# Designing a nanobody against a HigA family antidote protein

An aspartate lies among isoleucine, valine, alanine and leucine on a helical stretch of the target, an addiction module antidote protein of the HigA family from Candidatus Brocadiales. It places a negative charge among oily side chains.

The target sequence, possibly one domain of the protein: MTRQPTHPGEILKEDVFPALKLKPSKAAEALQISRQYMSDILNCHKPLTPFLCLKVGKLAGNGPELWMNMQSKYNLWEAQQNRENQKILAGVPTLKDLESTLKG

The starting nanobody: QVQLQESGGGSVQAGGSLKLSCAASGRTSSIKAMGWFRQAPGQDREFVATIYDFGITNYADSVKGRFTISRDNAKNTGYLQMNSLKPEDTAVYYCAAASVFLLGPGRGDNYWGQGTQVTVSS

Modelled complex:
Amino acid sequence: MTRQPTHPGEILKEDVFPALKLKPSKAAEALQISRQYMSDILNCHKPLTPFLCLKVGKLAGNGPELWMNMQSKYNLWEAQQNRENQKILAGVPTLKDLESTLKG
Amino acid sequence: QVQLQESGGGSVQAGGSLKLSCAASGRTSSIKAMGWFRQAPGQDREFVATIYDFGITNYADSVKGRFTISRDNAKNTGYLQMNSLKPEDTAVYYCAAASVFLLGPGRGDNYWGQGTQVTVSS
Repeated sequence: MTRQPTHPGEILKEDVFPALKLKPSKAAEALQISRQYMSDILNCHKPLTPFLCLKVGKLAGNGPELWMNMQSKYNLWEAQQNRENQKILAGVPTLKDLESTLKG
Repeated sequence: QVQLQESGGGSVQAGGSLKLSCAASGRTSSIKAMGWFRQAPGQDREFVATIYDFGITNYADSVKGRFTISRDNAKNTGYLQMNSLKPEDTAVYYCAAASVFLLGPGRGDNYWGQGTQVTVSS
């Protein structure tokens, strides 16, 4: 059983922006994104793109890799929970399966 | 409110390994990030590795593939496994911890250990 990983938007909302004493509207301005897009990030409705991770990492001073890694872990979990993906994945062979098919 | 005590430093020849430990005491339940920084003589304190309370890790490029950060929550202890050590890794290694997801020199809300010397001879 895999726990749901934390969405990076939650960390920005509850931890990083408060620790920087940075209101969401000022953060949106600093990150050069709309207030609506900032809200979507903070409410975990949209992912941090790689470019947004670069901007957030610069603003917070902790680099883009923290944010990209966190988002990637969330994305993988989200893909794993999707029922349509699970159905398709069941049909994907392992390397061992594929090698058996190629020989035979 | 949080005290950090490093151990495991020492001298080793190039190519060798060391494992650093950082024991945290005090209000440890609020720790969200632990990490390692290092400082060579005449240089600024340099980021090495961080582990966050969700298990996400981050490494400086200079140590990727050679160093592994981990944390034992039951013991409130962080670890830095250092393999394939080079003379360039010689530095005082500092453990850092925070109750926020921001670690770095110059932040007033981070806790720091006293440092442990790592010396790698060629």

Every structure and binding effect described here came from computation, and none from measurement. Residues are numbered sequentially along each chain, without an antibody numbering scheme. Each step changed the working design, the best nanobody up to that point. The starting sequence, which could not be placed reliably on the target, was the first working design.

## The CDR3 and CDR2 loops

The first step made L102W in the binder's CDR3, and the predicted result was a setback. Tryptophan is much larger and more rigid than leucine, but neither version had a dependable position on the target, so no contact could explain the difference. L102 stayed.

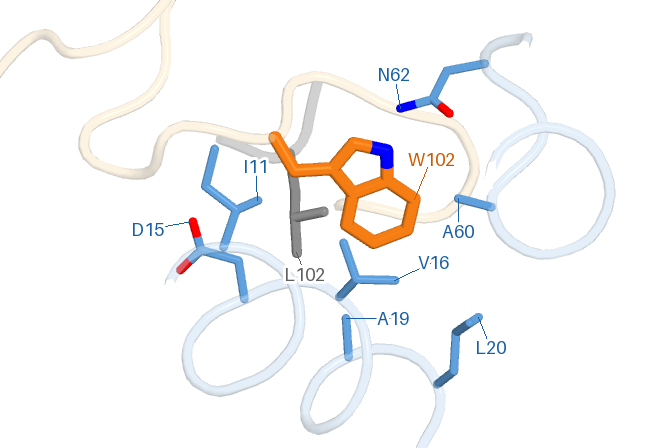
L102W near target V16, A19, L20 and A60, with the old binder laid onto the new pose, the old side chain gray, the new one orange and target residues blue. Dashes in these pictures mark polar contacts in a single prediction; the description keeps to bonds found in a majority of the models.

With Y52I/F54N in CDR2, predicted affinity declined from that of the working design. The pair replaced two aromatic rings with a branched hydrocarbon and a small polar amide. The binding arrangement remained uncertain and neither change could be blamed individually. Both were dropped.

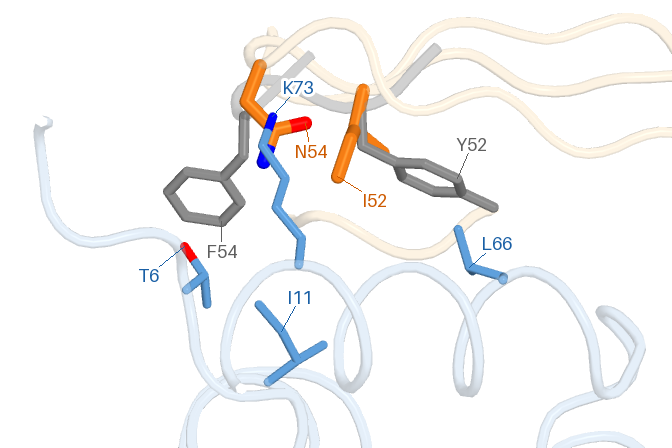
Y52I/F54N with target T6, I11, L66 and K73.

Against the target, the F54I variant was predicted to perform far better than the working design. A credible complex emerged, in which binder I54 rested against target M70. Isoleucine kept the position nonpolar while removing the broad ring, and that shape may have fitted the flexible methionine more easily. F54I entered the working design.

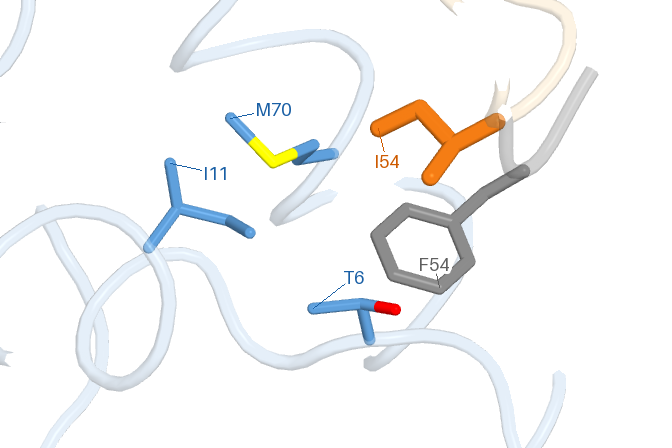
F54I with target T6, I11 and M70.

The I56V variant, built from this new design, was predicted to be the weaker binder. In CDR2, I56 had lain against target L66, N69 and M70. Valine, one carbon shorter, still met L66 and N69 but no longer reached M70. The loss suggested that this position needed enough length to cover the helix surface, and I56 was retained.

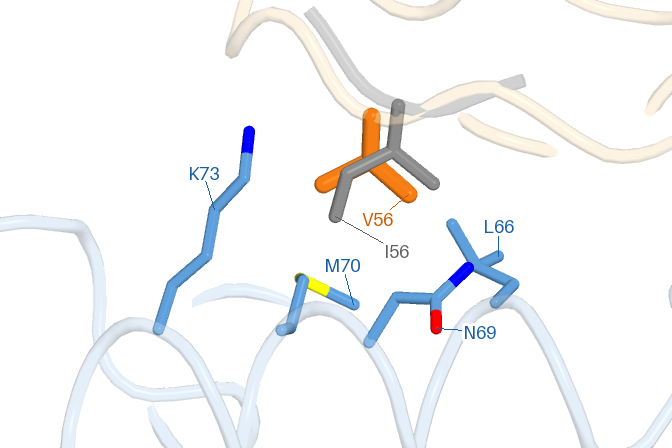
I56V with target L66, N69, M70 and K73.

With R107I present in CDR3, the binder's hold was expected to loosen sharply. Arginine had only grazed target A19 and L20, yet the isoleucine variant had no reliable placement at all. Such marginal contact did not explain so large an effect, and the change was discarded.

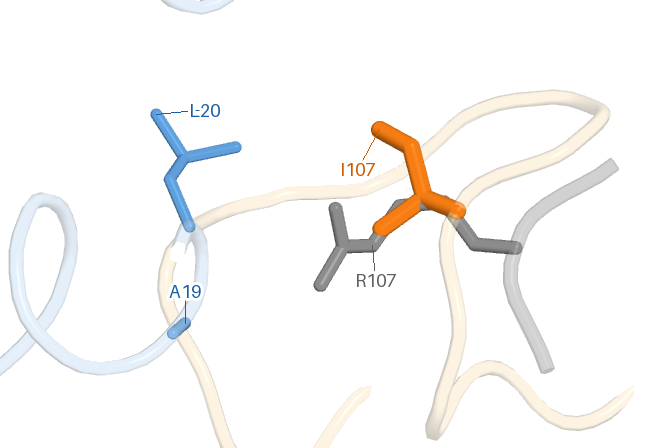
R107I with target A19 and L20.

## Around the aspartate and the neighboring helix

For K32G/I56L, the prediction was a large setback. Binder K32, in CDR1, had formed a salt bridge with target D15, the aspartate among the nonpolar residues, while I56 had covered L66, N69 and M70. Glycine removed the positive charge, leucine moved the branch point at 56, and the complex became uncertain. This step could not separate the two effects, and neither change was kept.

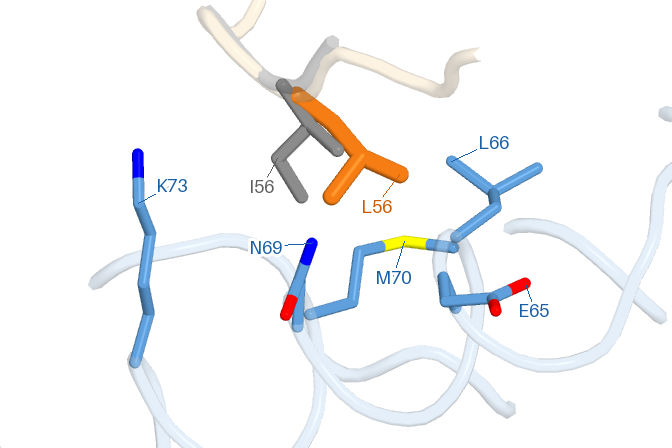
I56L near target L66, N69, M70 and K73, with the variant laid onto the earlier design's pose.

F101W in CDR3 brought no real departure in predicted affinity. F101 had nestled against target I11, D15 and L66, with backbone hydrogen bonds to D15 and N62. The larger tryptophan also reached M70 but lost the bond to N62.

Elsewhere, binder I54 lost contact with target M70, I56 with N69, and V100 with D15, while binder D61 came near the similarly charged target E65. Gains and losses appeared to cancel, and F101 remained.

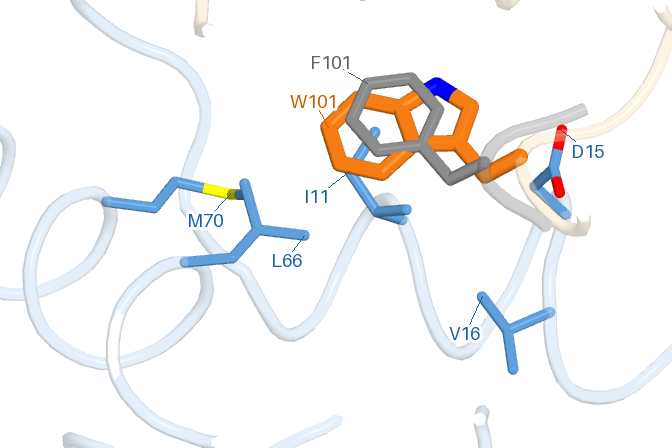
F101W with target I11, D15, V16, L66 and M70.

The F101Y variant was predicted to perform on par with the working design. Tyrosine preserved the packing against target I11, D15 and L66 and the backbone hydrogen bonds to D15 and N62. Its added hydroxyl found no new partner, which suggested that the ring was the useful part. Phenylalanine was kept.

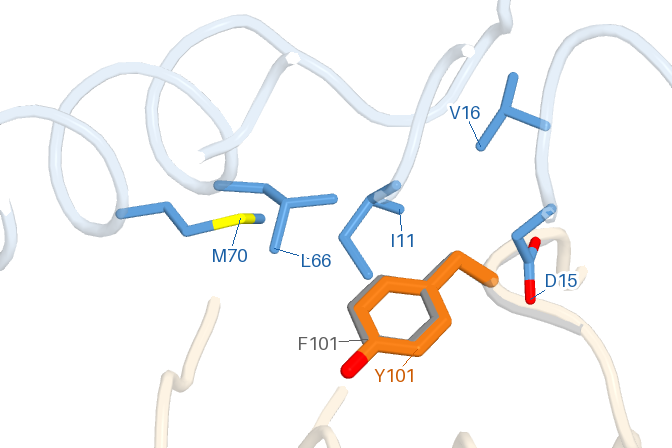
F101Y with target I11, D15, V16, L66 and M70.

The next variant carried S99T/R107V in CDR3 and was modelled as a much weaker binder. S99 had just brushed target D15, as R107 had A19 and L20, and afterward no trustworthy complex was found. Both replacements branch close to the backbone and might have altered the loop, although the earlier R107I result made loss of the arginine a plausible cause by itself. The pair was set aside.

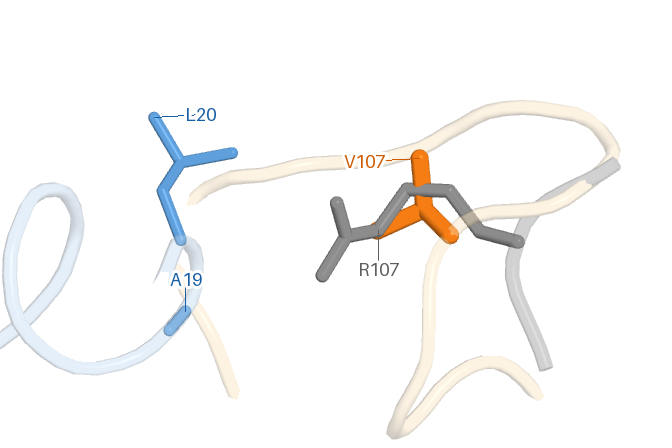
R107V with target A19 and L20.

Once F101P was introduced, the predicted grip loosened greatly. The phenylalanine's packing on target I11, D15 and L66 and its backbone hydrogen bonds gave way to an uncertain arrangement. Proline has no aromatic ring, lacks a backbone amide hydrogen and restricts the shape of a loop. Any of these could have explained why it fared so differently from tyrosine and tryptophan. F101 stayed.

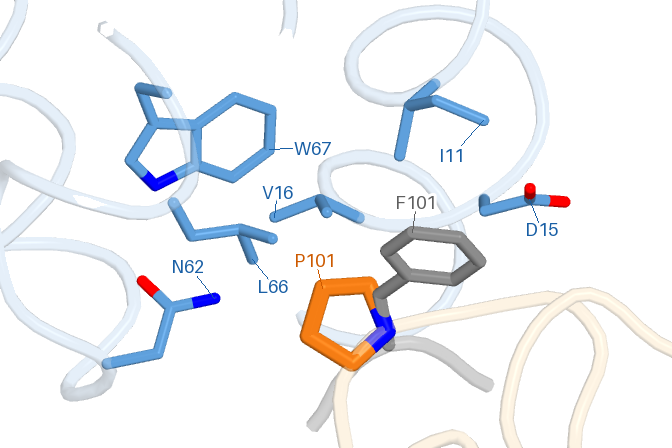
F101P with target I11, D15, V16, N62, L66 and W67.

K32N amounted to a major predicted setback. The lysine had paired with target D15, whereas the shorter, neutral asparagine could form no salt bridge and left the binder without a clear position. Because this change stood alone, it pointed to the lysine as an anchor, and implied that K32G could have accounted for the earlier K32G/I56L result. K32 was retained.

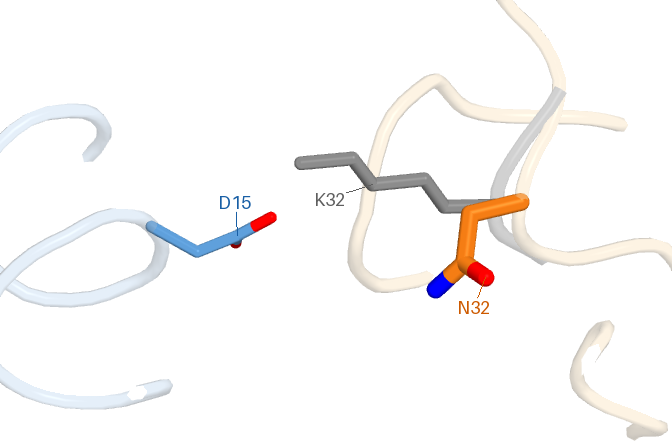
K32N near target D15, with the variant laid onto the earlier design's pose.

With I56G/R107Y, computed affinity fell far below that of the working design. Glycine removed the side chain that had covered target L66, N69 and M70, and tyrosine replaced the arginine at the edge of A19 and L20. No dependable complex remained. Both positions had already been sensitive to single changes, so either could have been responsible, and neither change was adopted.

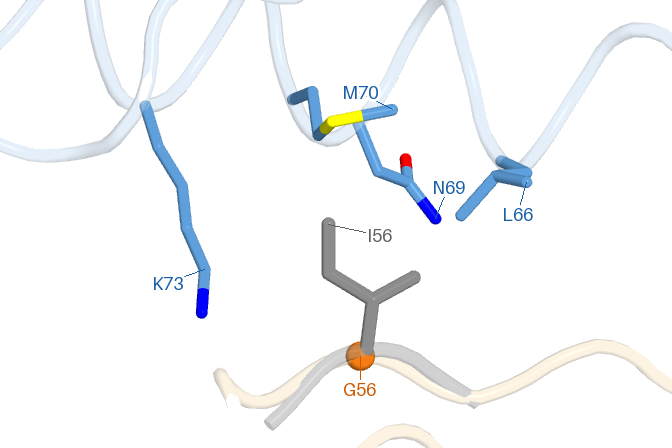
I56G near target L66, N69, M70 and K73, with the variant laid onto the earlier design's pose.

The K32R/Y52W variant was predicted to perform much worse against the target. Before the changes, binder K32 had bridged to target D15 and Y52 had leaned on L66; afterward, the placement was unreliable. Arginine preserved the charge and tryptophan the aromatic character, but both were bulkier, so crowding at either site was possible. The original residues stayed.

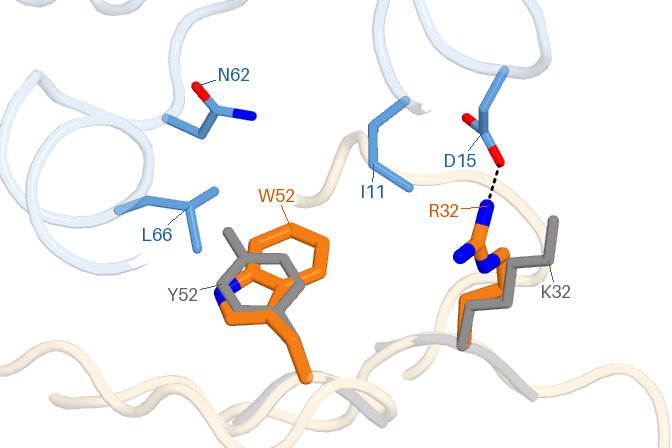
K32R/Y52W with target I11, D15, N62 and L66.

Built from the same working design, the I56K variant was a far weaker binder in the model. The isoleucine's contacts with target L66, N69 and M70 were replaced by no well-defined interface. Lysine had ample length, but its charge probably suited the nonpolar L66 and M70 poorly and may have been repelled by target K73 nearby. It was rejected.

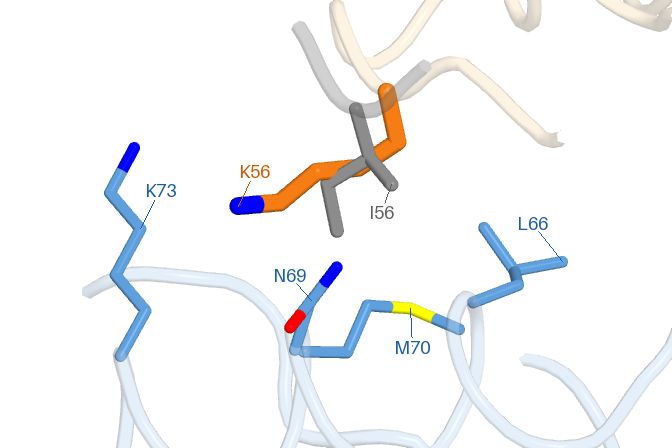
I56K with target L66, N69, M70 and K73.

## CDR3 and the surface from L66 to K73

With R107T in place, the hold on the target was expected to loosen. Threonine made no consistent contact where arginine had skimmed target A19 and L20. The decline was milder than with isoleucine, but again the contacts explained little. Arginine may have helped to shape CDR3, and it was kept.

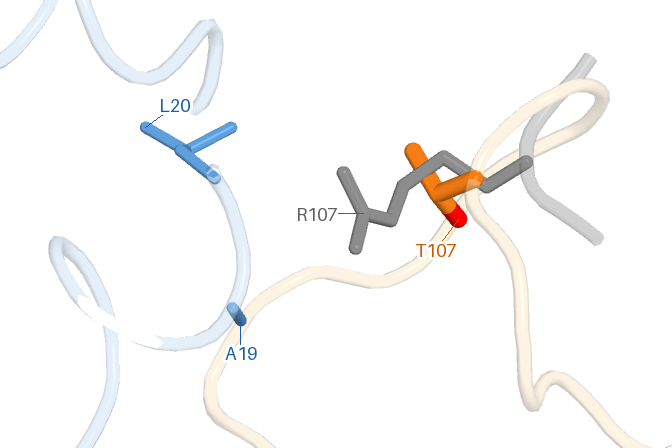
R107T with target A19 and L20.

The predicted verdict on V100T was an improvement. Valine at this CDR3 position had touched target D15 and A19, whereas threonine touched only A19. The two residues are similar in shape, but threonine has a hydroxyl in place of a methyl group. A more polar side chain may have been easier to accommodate near the charged aspartate, although no new hydrogen bond was seen. V100T joined F54I in the working design.

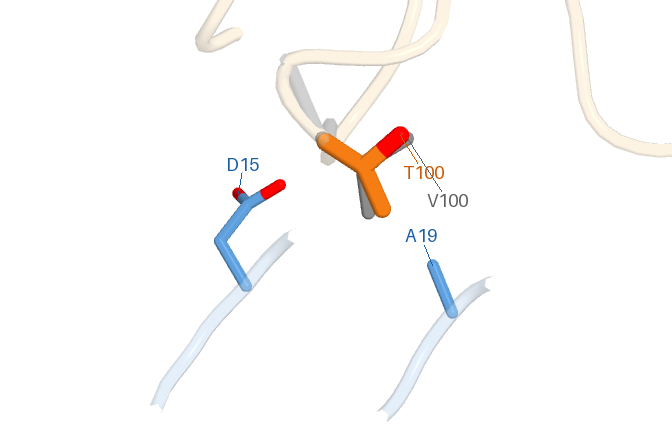
V100T with target D15 and A19.

S99A left predicted affinity essentially where it had been. Serine and alanine both made only glancing contact with target D15, so the serine hydroxyl seemed to contribute little to the interface. The working design kept S99.

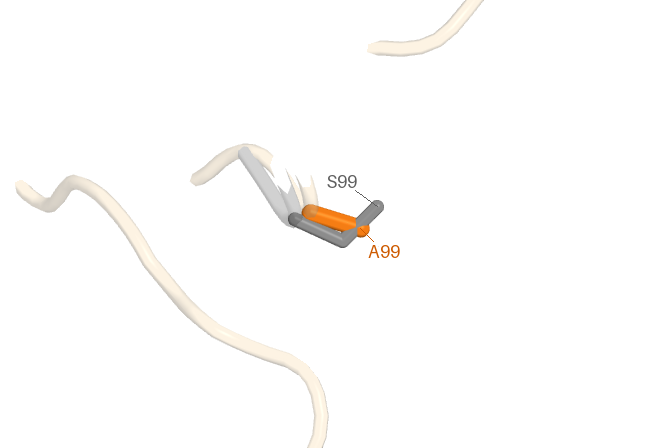
S99A, with no target residue close enough to be drawn.

Against the target, the I56F/S99N variant was predicted to outperform the working design. By this stage I56 touched target K73 as well as L66, N69 and M70, and phenylalanine covered the same residues. Asparagine, like serine, only brushed D15. The broader ring may have packed more fully, or the asparagine may have influenced CDR3, but the contacts did not settle which mattered. Both changes were carried forward.

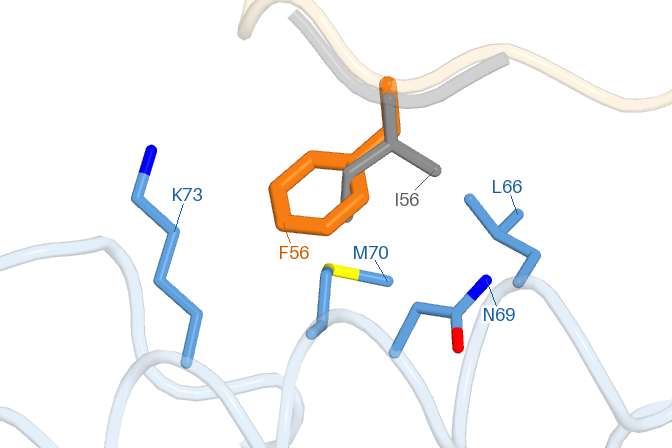
I56F with target L66, N69, M70 and K73.

The F56L variant was built from that design and was predicted to be neither stronger nor weaker. Leucine maintained the contacts with target L66, N69, M70 and K73, indicating that a sizeable nonpolar side chain could serve here without being aromatic. It also strengthened the suspicion that K32G had caused the K32G/I56L setback, although the surrounding sequence now differed. F56 stayed.

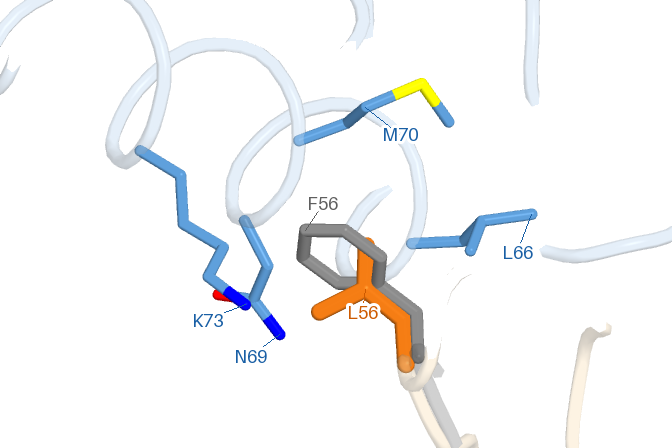
F56L with target L66, N69, M70 and K73.

## The whole interface

The best design overall carried F54I/I56F/S99N/V100T. It was predicted to bind far better than the starting nanobody, with moderate confidence in the modelled interface.

Its sequence: QVQLQESGGGSVQAGGSLKLSCAASGRTSSIKAMGWFRQAPGQDREFVATIYDIGFTNYADSVKGRFTISRDNAKNTGYLQMNSLKPEDTAVYYCAAANTFLLGPGRGDNYWGQGTQVTVSS

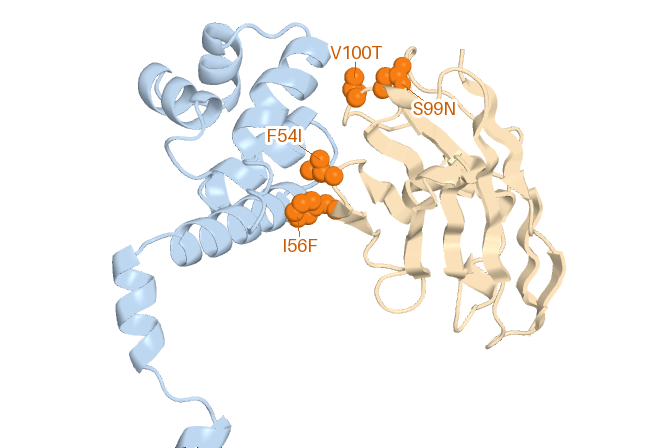
The final complex, with the target pale blue, the binder pale orange and side chains that differ from the start shown as orange spheres.

Around target D15, the predictions favored a salt bridge from binder K32 and an aromatic residue at 101. F101 packed against I11 and D15 and made backbone hydrogen bonds to D15 and N62, with tyrosine or tryptophan serving about equally. Beside it, threonine was preferred to valine at 100, against A19, and L102 covered the nonpolar patch of V16, A19, L20 and A60.

On the other helix, the predictions favored nonpolar packing from CDR2: Y52 against target L66, isoleucine at 54 against M70, and phenylalanine or leucine at 56 across L66, N69, M70 and K73. Binder N58 hydrogen-bonded to the backbone of target N62, and framework K64 formed a salt bridge with target E65, although neither position was varied.

The predictions argued against removing the charge at binder position 32, shortening or charging the side chain at 56, and placing proline at 101. They also favored keeping R107, since every variant that replaced it fared worse despite its slight contact with the target.